The site on this RNase A-like domain-containing protein from Enterobacterales posed a problem of mixed chemistry: a helix bearing two tryptophans and a leucine lay beside a strand and a loop, with polar and charged groups scattered among the hydrophobic ones. Variants of a 90-residue minibinder were ranked against this surface, each compared with the incumbent, the best design up to that point. All structures were modelled, and every effect on binding was predicted from those models rather than measured.

Target sequence: MPPPELHERIIQSKGVLDLSGSFSSLEIAEAAISQALHNNREWIKLWAASKPRHNMTISYDVGKTVGYVVQKGSNTTYKATKIRVALKYQTYNNKPYYIITSFPDK

Starting binder: MTREELEARLEELAPEIMRLARKSKAAAKAVLVEMMSVAQENGMEIEPDGNRFRLSKDLGNGESLPYEIALNGDEDEDGKTPPITVQRLN

This is the structural model for those sequences.
Amino acid sequence: MPPPELHERIIQSKGVLDLSGSFSSLEIAEAAISQALHNNREWIKLWAASKPRHNMTISYDVGKTVGYVVQKGSNTTYKATKIRVALKYQTYNNKPYYIITSFPDK
Amino acid sequence: MTREELEARLEELAPEIMRLARKSKAAAKAVLVEMMSVAQENGMEIEPDGNRFRLSKDLGNGESLPYEIALNGDEDEDGKTPPITVQRLN
């Protein structure tokens, strides 16, 4: 069940985004993000140790539906099992990064 | 850093990582951190996925500079898989 806001985001972006994704719920998003971070924990540690000036985006396939993606120029929605999580390096409160954004991805 | 300098530096670091990984995974990871720093500072894109990490730069002219790094775990089950591999992709 794709949310109406997802279709509206694509219309408003007008070519900035080719896809627009929404998680099915906050609980699903949190679980998916946690799995993505855990699966990539060694790379995140090494990345943070490099003191990067650029953000890092993780792609992770949860293996089950976590949300929906709407393709630009279409009313067709796709179930998404993959997510992206964008991290910014910033040393604060014992963490070397924080999550900028996350969304389902095709 | 120029394209030539970046390429030369990566070609220097990649075999050093693999050489060190046979002796000390911690030492190899320290050099890998340097490789990641050089790559990111020079506009290479990174794509981590599980035990693999890809670094690449679109050089234009239909060329790219792709590397793949794999952390193959603490075990070498058949003695053929090094703990860390770094490979330039063609």

In the starting model, the binder's second helix lay against the target helix, while its strands gathered around target W43 and M56.

Round 1 predicted that if the binder took on V33F, its engagement with the target would be severely impaired. On the second helix, V33 had nestled against target L46, A49 and S50, whereas the phenylalanine variant could not be placed with confidence. The two helices probably approached too closely there to admit an aromatic ring. Valine stayed.

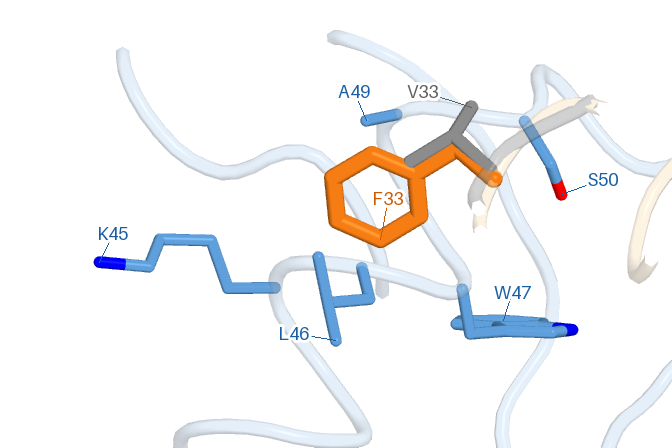
V33F overlaid on the earlier pose near target L46, A49 and S50, with the old side chain gray, the new one orange and target residues blue. Dashes in these pictures mark polar contacts in a single prediction; only those that persist from model to model count as bonds in the text.

The predicted effect of I46L in round 2 was stronger binding, and the variant became the incumbent. On the binder's first strand, isoleucine had rested against target M56; leucine only grazed target W47, M56 and T57. These lighter contacts did not explain the gain, although moving the side-chain branch away from the backbone may have eased the fit.

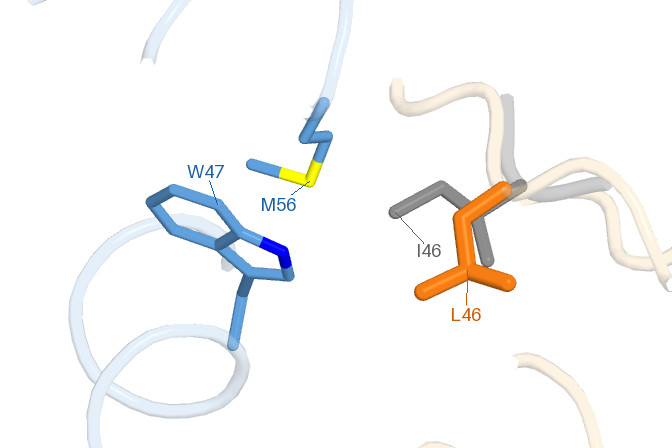
I46L beside target W47 and M56.

When it came to M36H in round 3, predicted binding got much worse. M36, on the second helix, had lain against target L46 and W47, and with histidine no reliable arrangement of the complex emerged. A rigid, polar ring was presumably a poor replacement for a flexible, nonpolar chain on that patch. The incumbent stood.

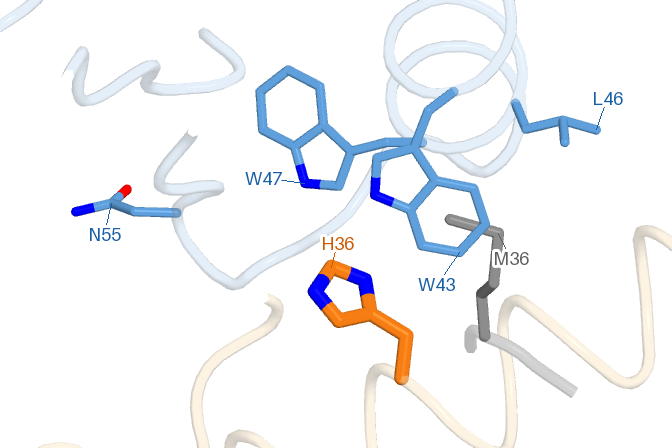
M36H among target W43, L46, W47 and N55.

With Q40D in round 4, the binder's engagement was expected to be enhanced. In the incumbent, this second-helix glutamine had touched target H54 and hydrogen-bonded to the backbone of H54 and N55. Aspartate settled against target P52 and H54, bonded to the backbone of R53 and H54, and made further hydrogen bonds with H54. Its short carboxylate plausibly suited the loop's backbone amides, and the substitution was carried forward.

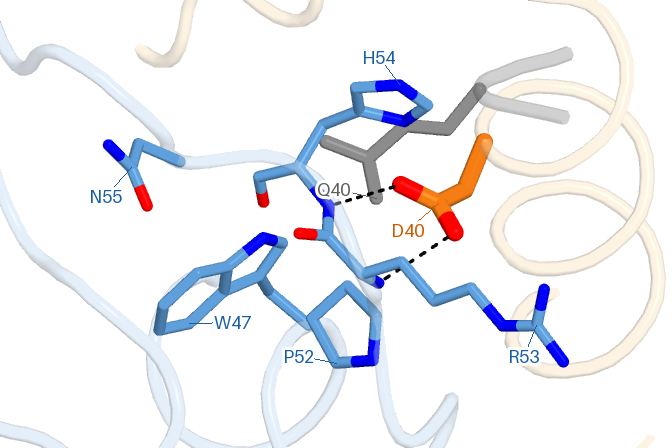
Q40D with target P52, R53, H54 and N55.

In round 5, the expected effect of M36D was far weaker binding. Methionine had spanned target W43, L46 and W47 in the incumbent, but the aspartate variant gave no dependable model of the complex. Aspartate would cover less of that hydrophobic surface, and burying its charge there would probably be costly. Methionine was retained.

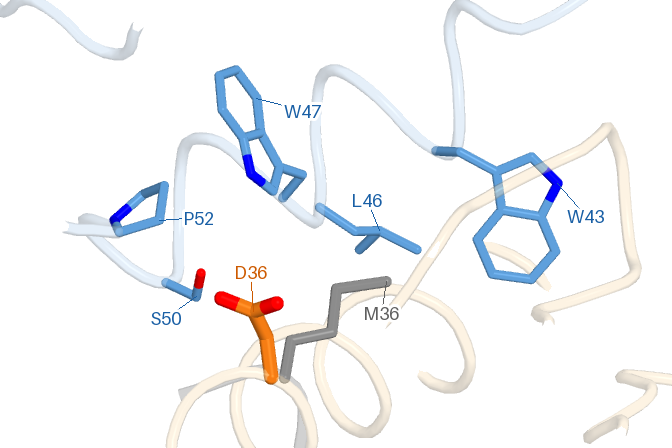
M36D overlaid on the earlier pose near target W43, L46 and W47.

As for P48A in round 6, modelled binding got much better, making this the new incumbent. The first-strand proline had leaned on target W43, M56 and I58. Alanine fitted against target N40 and W43 and formed backbone-to-backbone hydrogen bonds with T57 and S59. Binder L46 also paired with the backbone of target T57, and binder E47 bonded to target S59, although binder R52 lost its backbone bond to target W43. Proline has no amide hydrogen to donate, so replacing it probably let the binder and target strands pair as in a sheet.

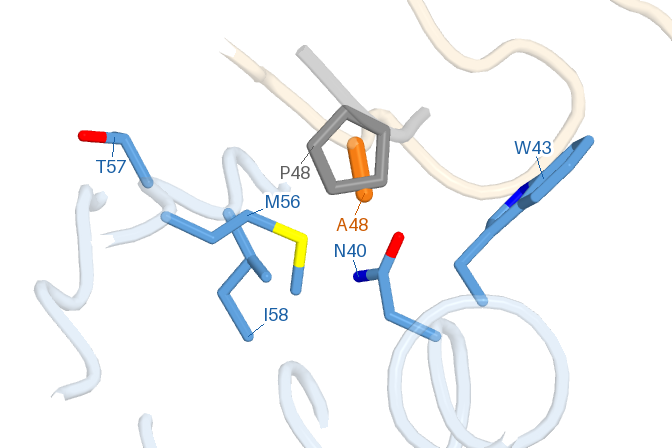
P48A with target N40, W43, M56, T57 and I58.

Round 7 predicted that if the binder took on L46W, its engagement would be badly impaired. Tryptophan reached target W47 and P52, but leucine's backbone pairing with target T57 disappeared, as did the backbone bond from binder D49 to target N40. Binder D40 gained a contact with target R53. The bulky ring seemed to have pushed the strand out of position, and leucine was kept.

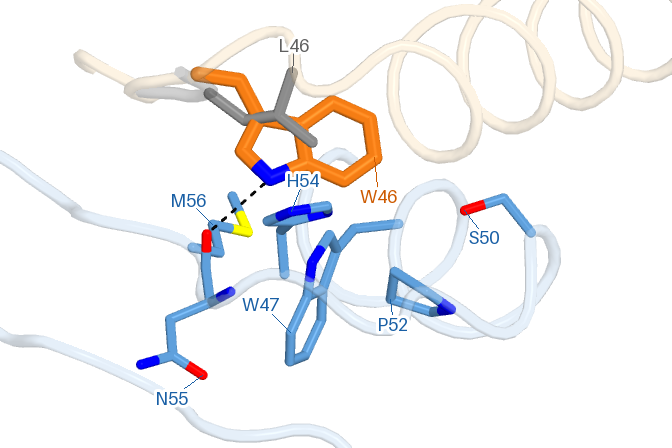
Binder L46W near target W47, P52 and M56.

The predicted effect of N51F in round 8 was weaker binding, so the incumbent held. Both asparagine and phenylalanine at this binder loop position only brushed target W43, while the hydrogen bond from binder E47 to target S59 was lost. The ring added no real packing and may have disturbed a turn better suited to asparagine.

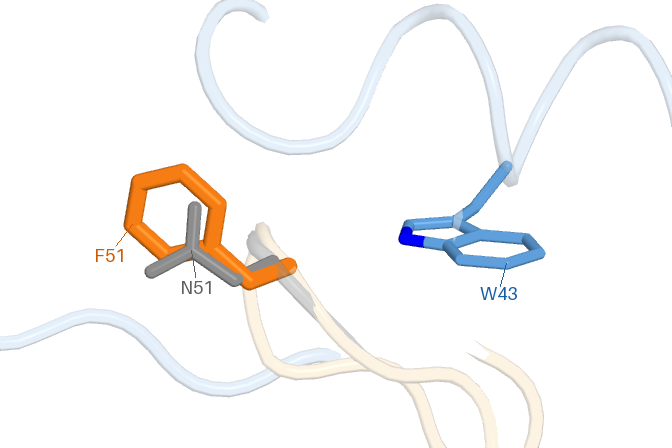
N51F beside target W43.

When it came to L32M in round 9, predicted binding stayed about where it was. Either side chain on the second helix made only glancing contact with target W43 and L46, so exchanging one hydrophobic residue for the other apparently mattered little. The substitution was not adopted.

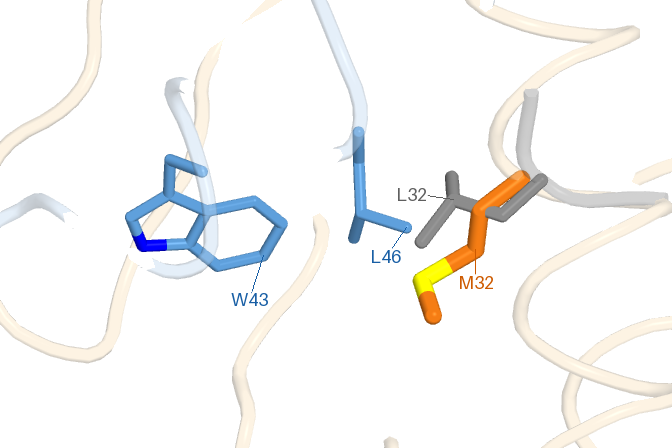
L32M beside target W43 and L46.

With A48G in round 10, the binder's engagement was expected to suffer. Glycine preserved the backbone hydrogen bonds to target T57 and S59 but gave up alanine's packing against N40 and W43. This suggested that the methyl group contributed in its own right, though glycine's flexibility may also have loosened the strand. Alanine remained.

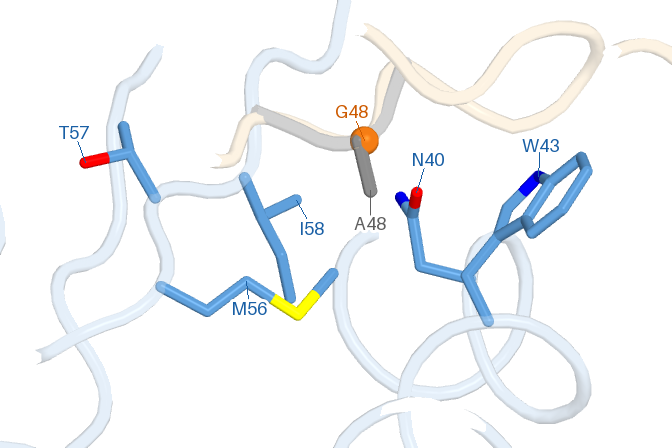
Binder A48G with target N40, W43 and T57.

In round 11, A70I was predicted to make binding neither appreciably stronger nor weaker. Neither residue at this third-strand position kept up any contact with the target, so the added hydrophobic bulk presumably had nothing to engage. The incumbent was unchanged.

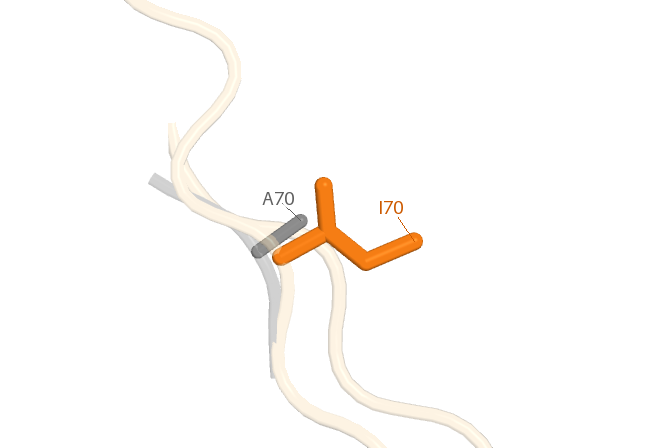
A70I, with no target residue near enough to be drawn.

As for binder L46M in round 12, computed binding stayed roughly level, and leucine was retained. Methionine maintained the backbone pairing with target T57, and binder R52 regained its backbone bond to target W43 without evident benefit. The position appeared to accept either medium-sized aliphatic chain so long as the strands stayed paired.

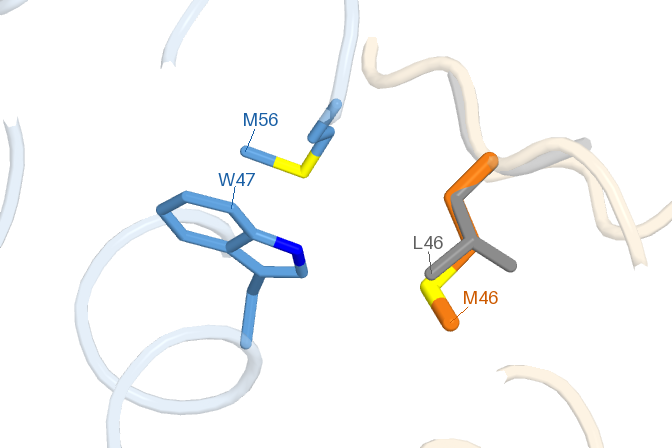
Binder L46M beside target W47 and M56.

Round 13 predicted that if the binder took on F53W, its engagement would be greatly impaired. From the second strand, phenylalanine had pressed against target W43 and M56; tryptophan kept W43 but traded M56 for W47. Binder M36 lost its own contact with target W47, and binder D49 its backbone bond to target N40, while binder D40 picked up target R53. The larger ring probably crowded its neighbours, and it was not kept.

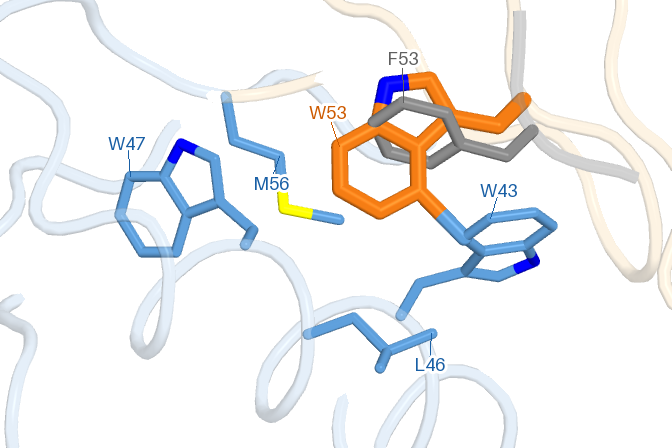
F53W among target W43, L46, W47 and M56.

The expected effect of M36Q in round 14 was much weaker binding, and the incumbent stood. Where methionine had covered target W43, L46 and W47, glutamine left the binder's placement uncertain. Because glutamine resembles methionine in length and flexibility, this pointed to polarity as the liability it shared with histidine and aspartate.

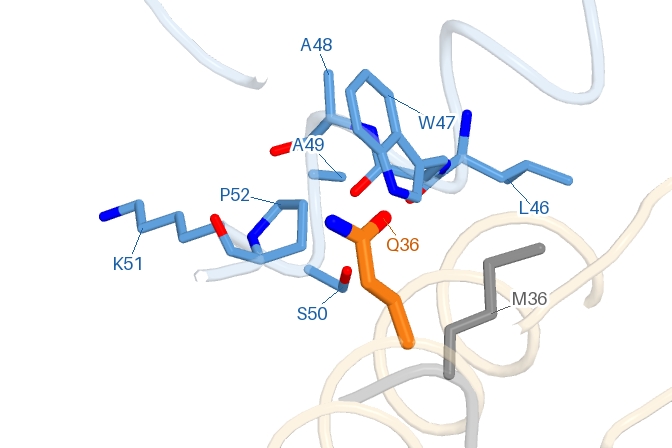
M36Q overlaid on the earlier pose near target L46, W47 and S50.

When it came to F53R in round 15, predicted binding got far worse. Arginine still touched target W43 and hydrogen-bonded to N40, but it let go of M56. Binder A48 lost target W43, and binder D49 and G50 lost their backbone bonds to target N40. A new salt bridge from binder D40 to target R53 and contact between binder L46 and target W47 did not compensate. A long, charged chain probably disrupted this hydrophobic cluster, and phenylalanine stayed.

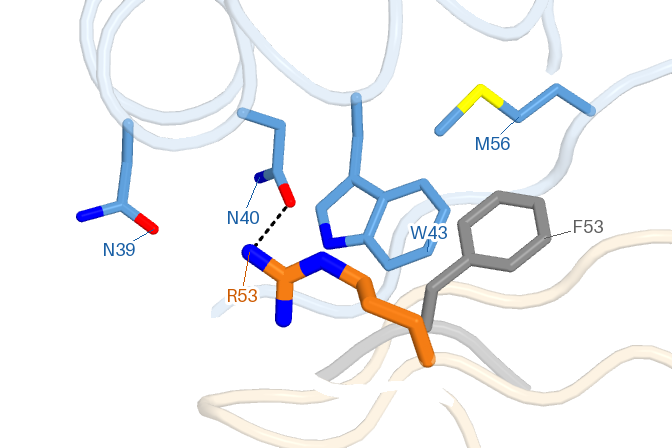
F53R with target N39, N40, W43 and M56.

With A70L in round 16, the binder's engagement was expected to be essentially preserved. Like alanine and isoleucine, leucine at this third-strand position formed no lasting contact with the target. Binder L32 settled more firmly against target W43, to no clear advantage, and the substitution was set aside.

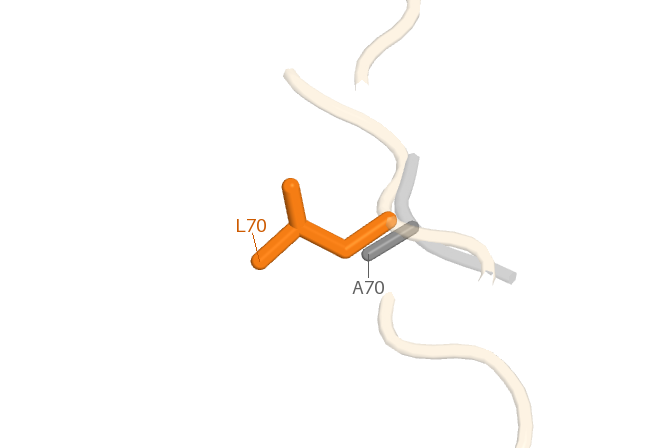
A70L, with no target residue close enough to be shown.

The best design overall carried I46L, Q40D and P48A. It was predicted to bind far better than the start, and its interface was modelled with confidence.

Final binder: MTREELEARLEELAPEIMRLARKSKAAAKAVLVEMMSVADENGMELEADGNRFRLSKDLGNGESLPYEIALNGDEDEDGKTPPITVQRLN

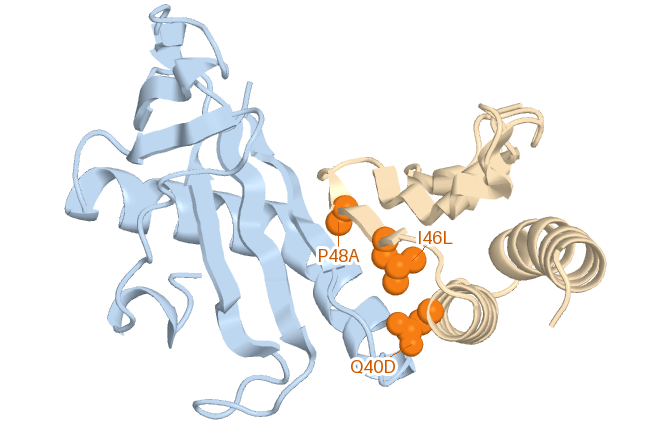
The whole final complex, with the target pale blue, the binder pale orange and the side chains changed by I46L, Q40D and P48A as orange spheres.

The predictions favored a binder that covered target W43, L46, W47 and M56 with closely fitted nonpolar side chains: a compact valine at 33, methionine at 36 and phenylalanine at 53. Binder I69 and L71 completed the packing around target W43, and binder K29 and E47 formed salt bridges with target E42 and R84 respectively, although these positions were never varied.

The models also favored hydrogen bonds to the target's backbone. Aspartate at binder position 40 suited the target loop from P52 to H54. Pairing with the target strand at T57 and S59 fared best with alanine at binder position 48 and leucine or methionine at 46, while the backbone of binder D49 and G50 held target N40.

On this computed evidence, the things to avoid in the binder were polar or charged residues at 36, aromatic bulk at 33 or 46, tryptophan or arginine at 53, proline or glycine at 48, and phenylalanine at 51. The hydrophobic exchanges tried at 32 and 70 made little predicted difference.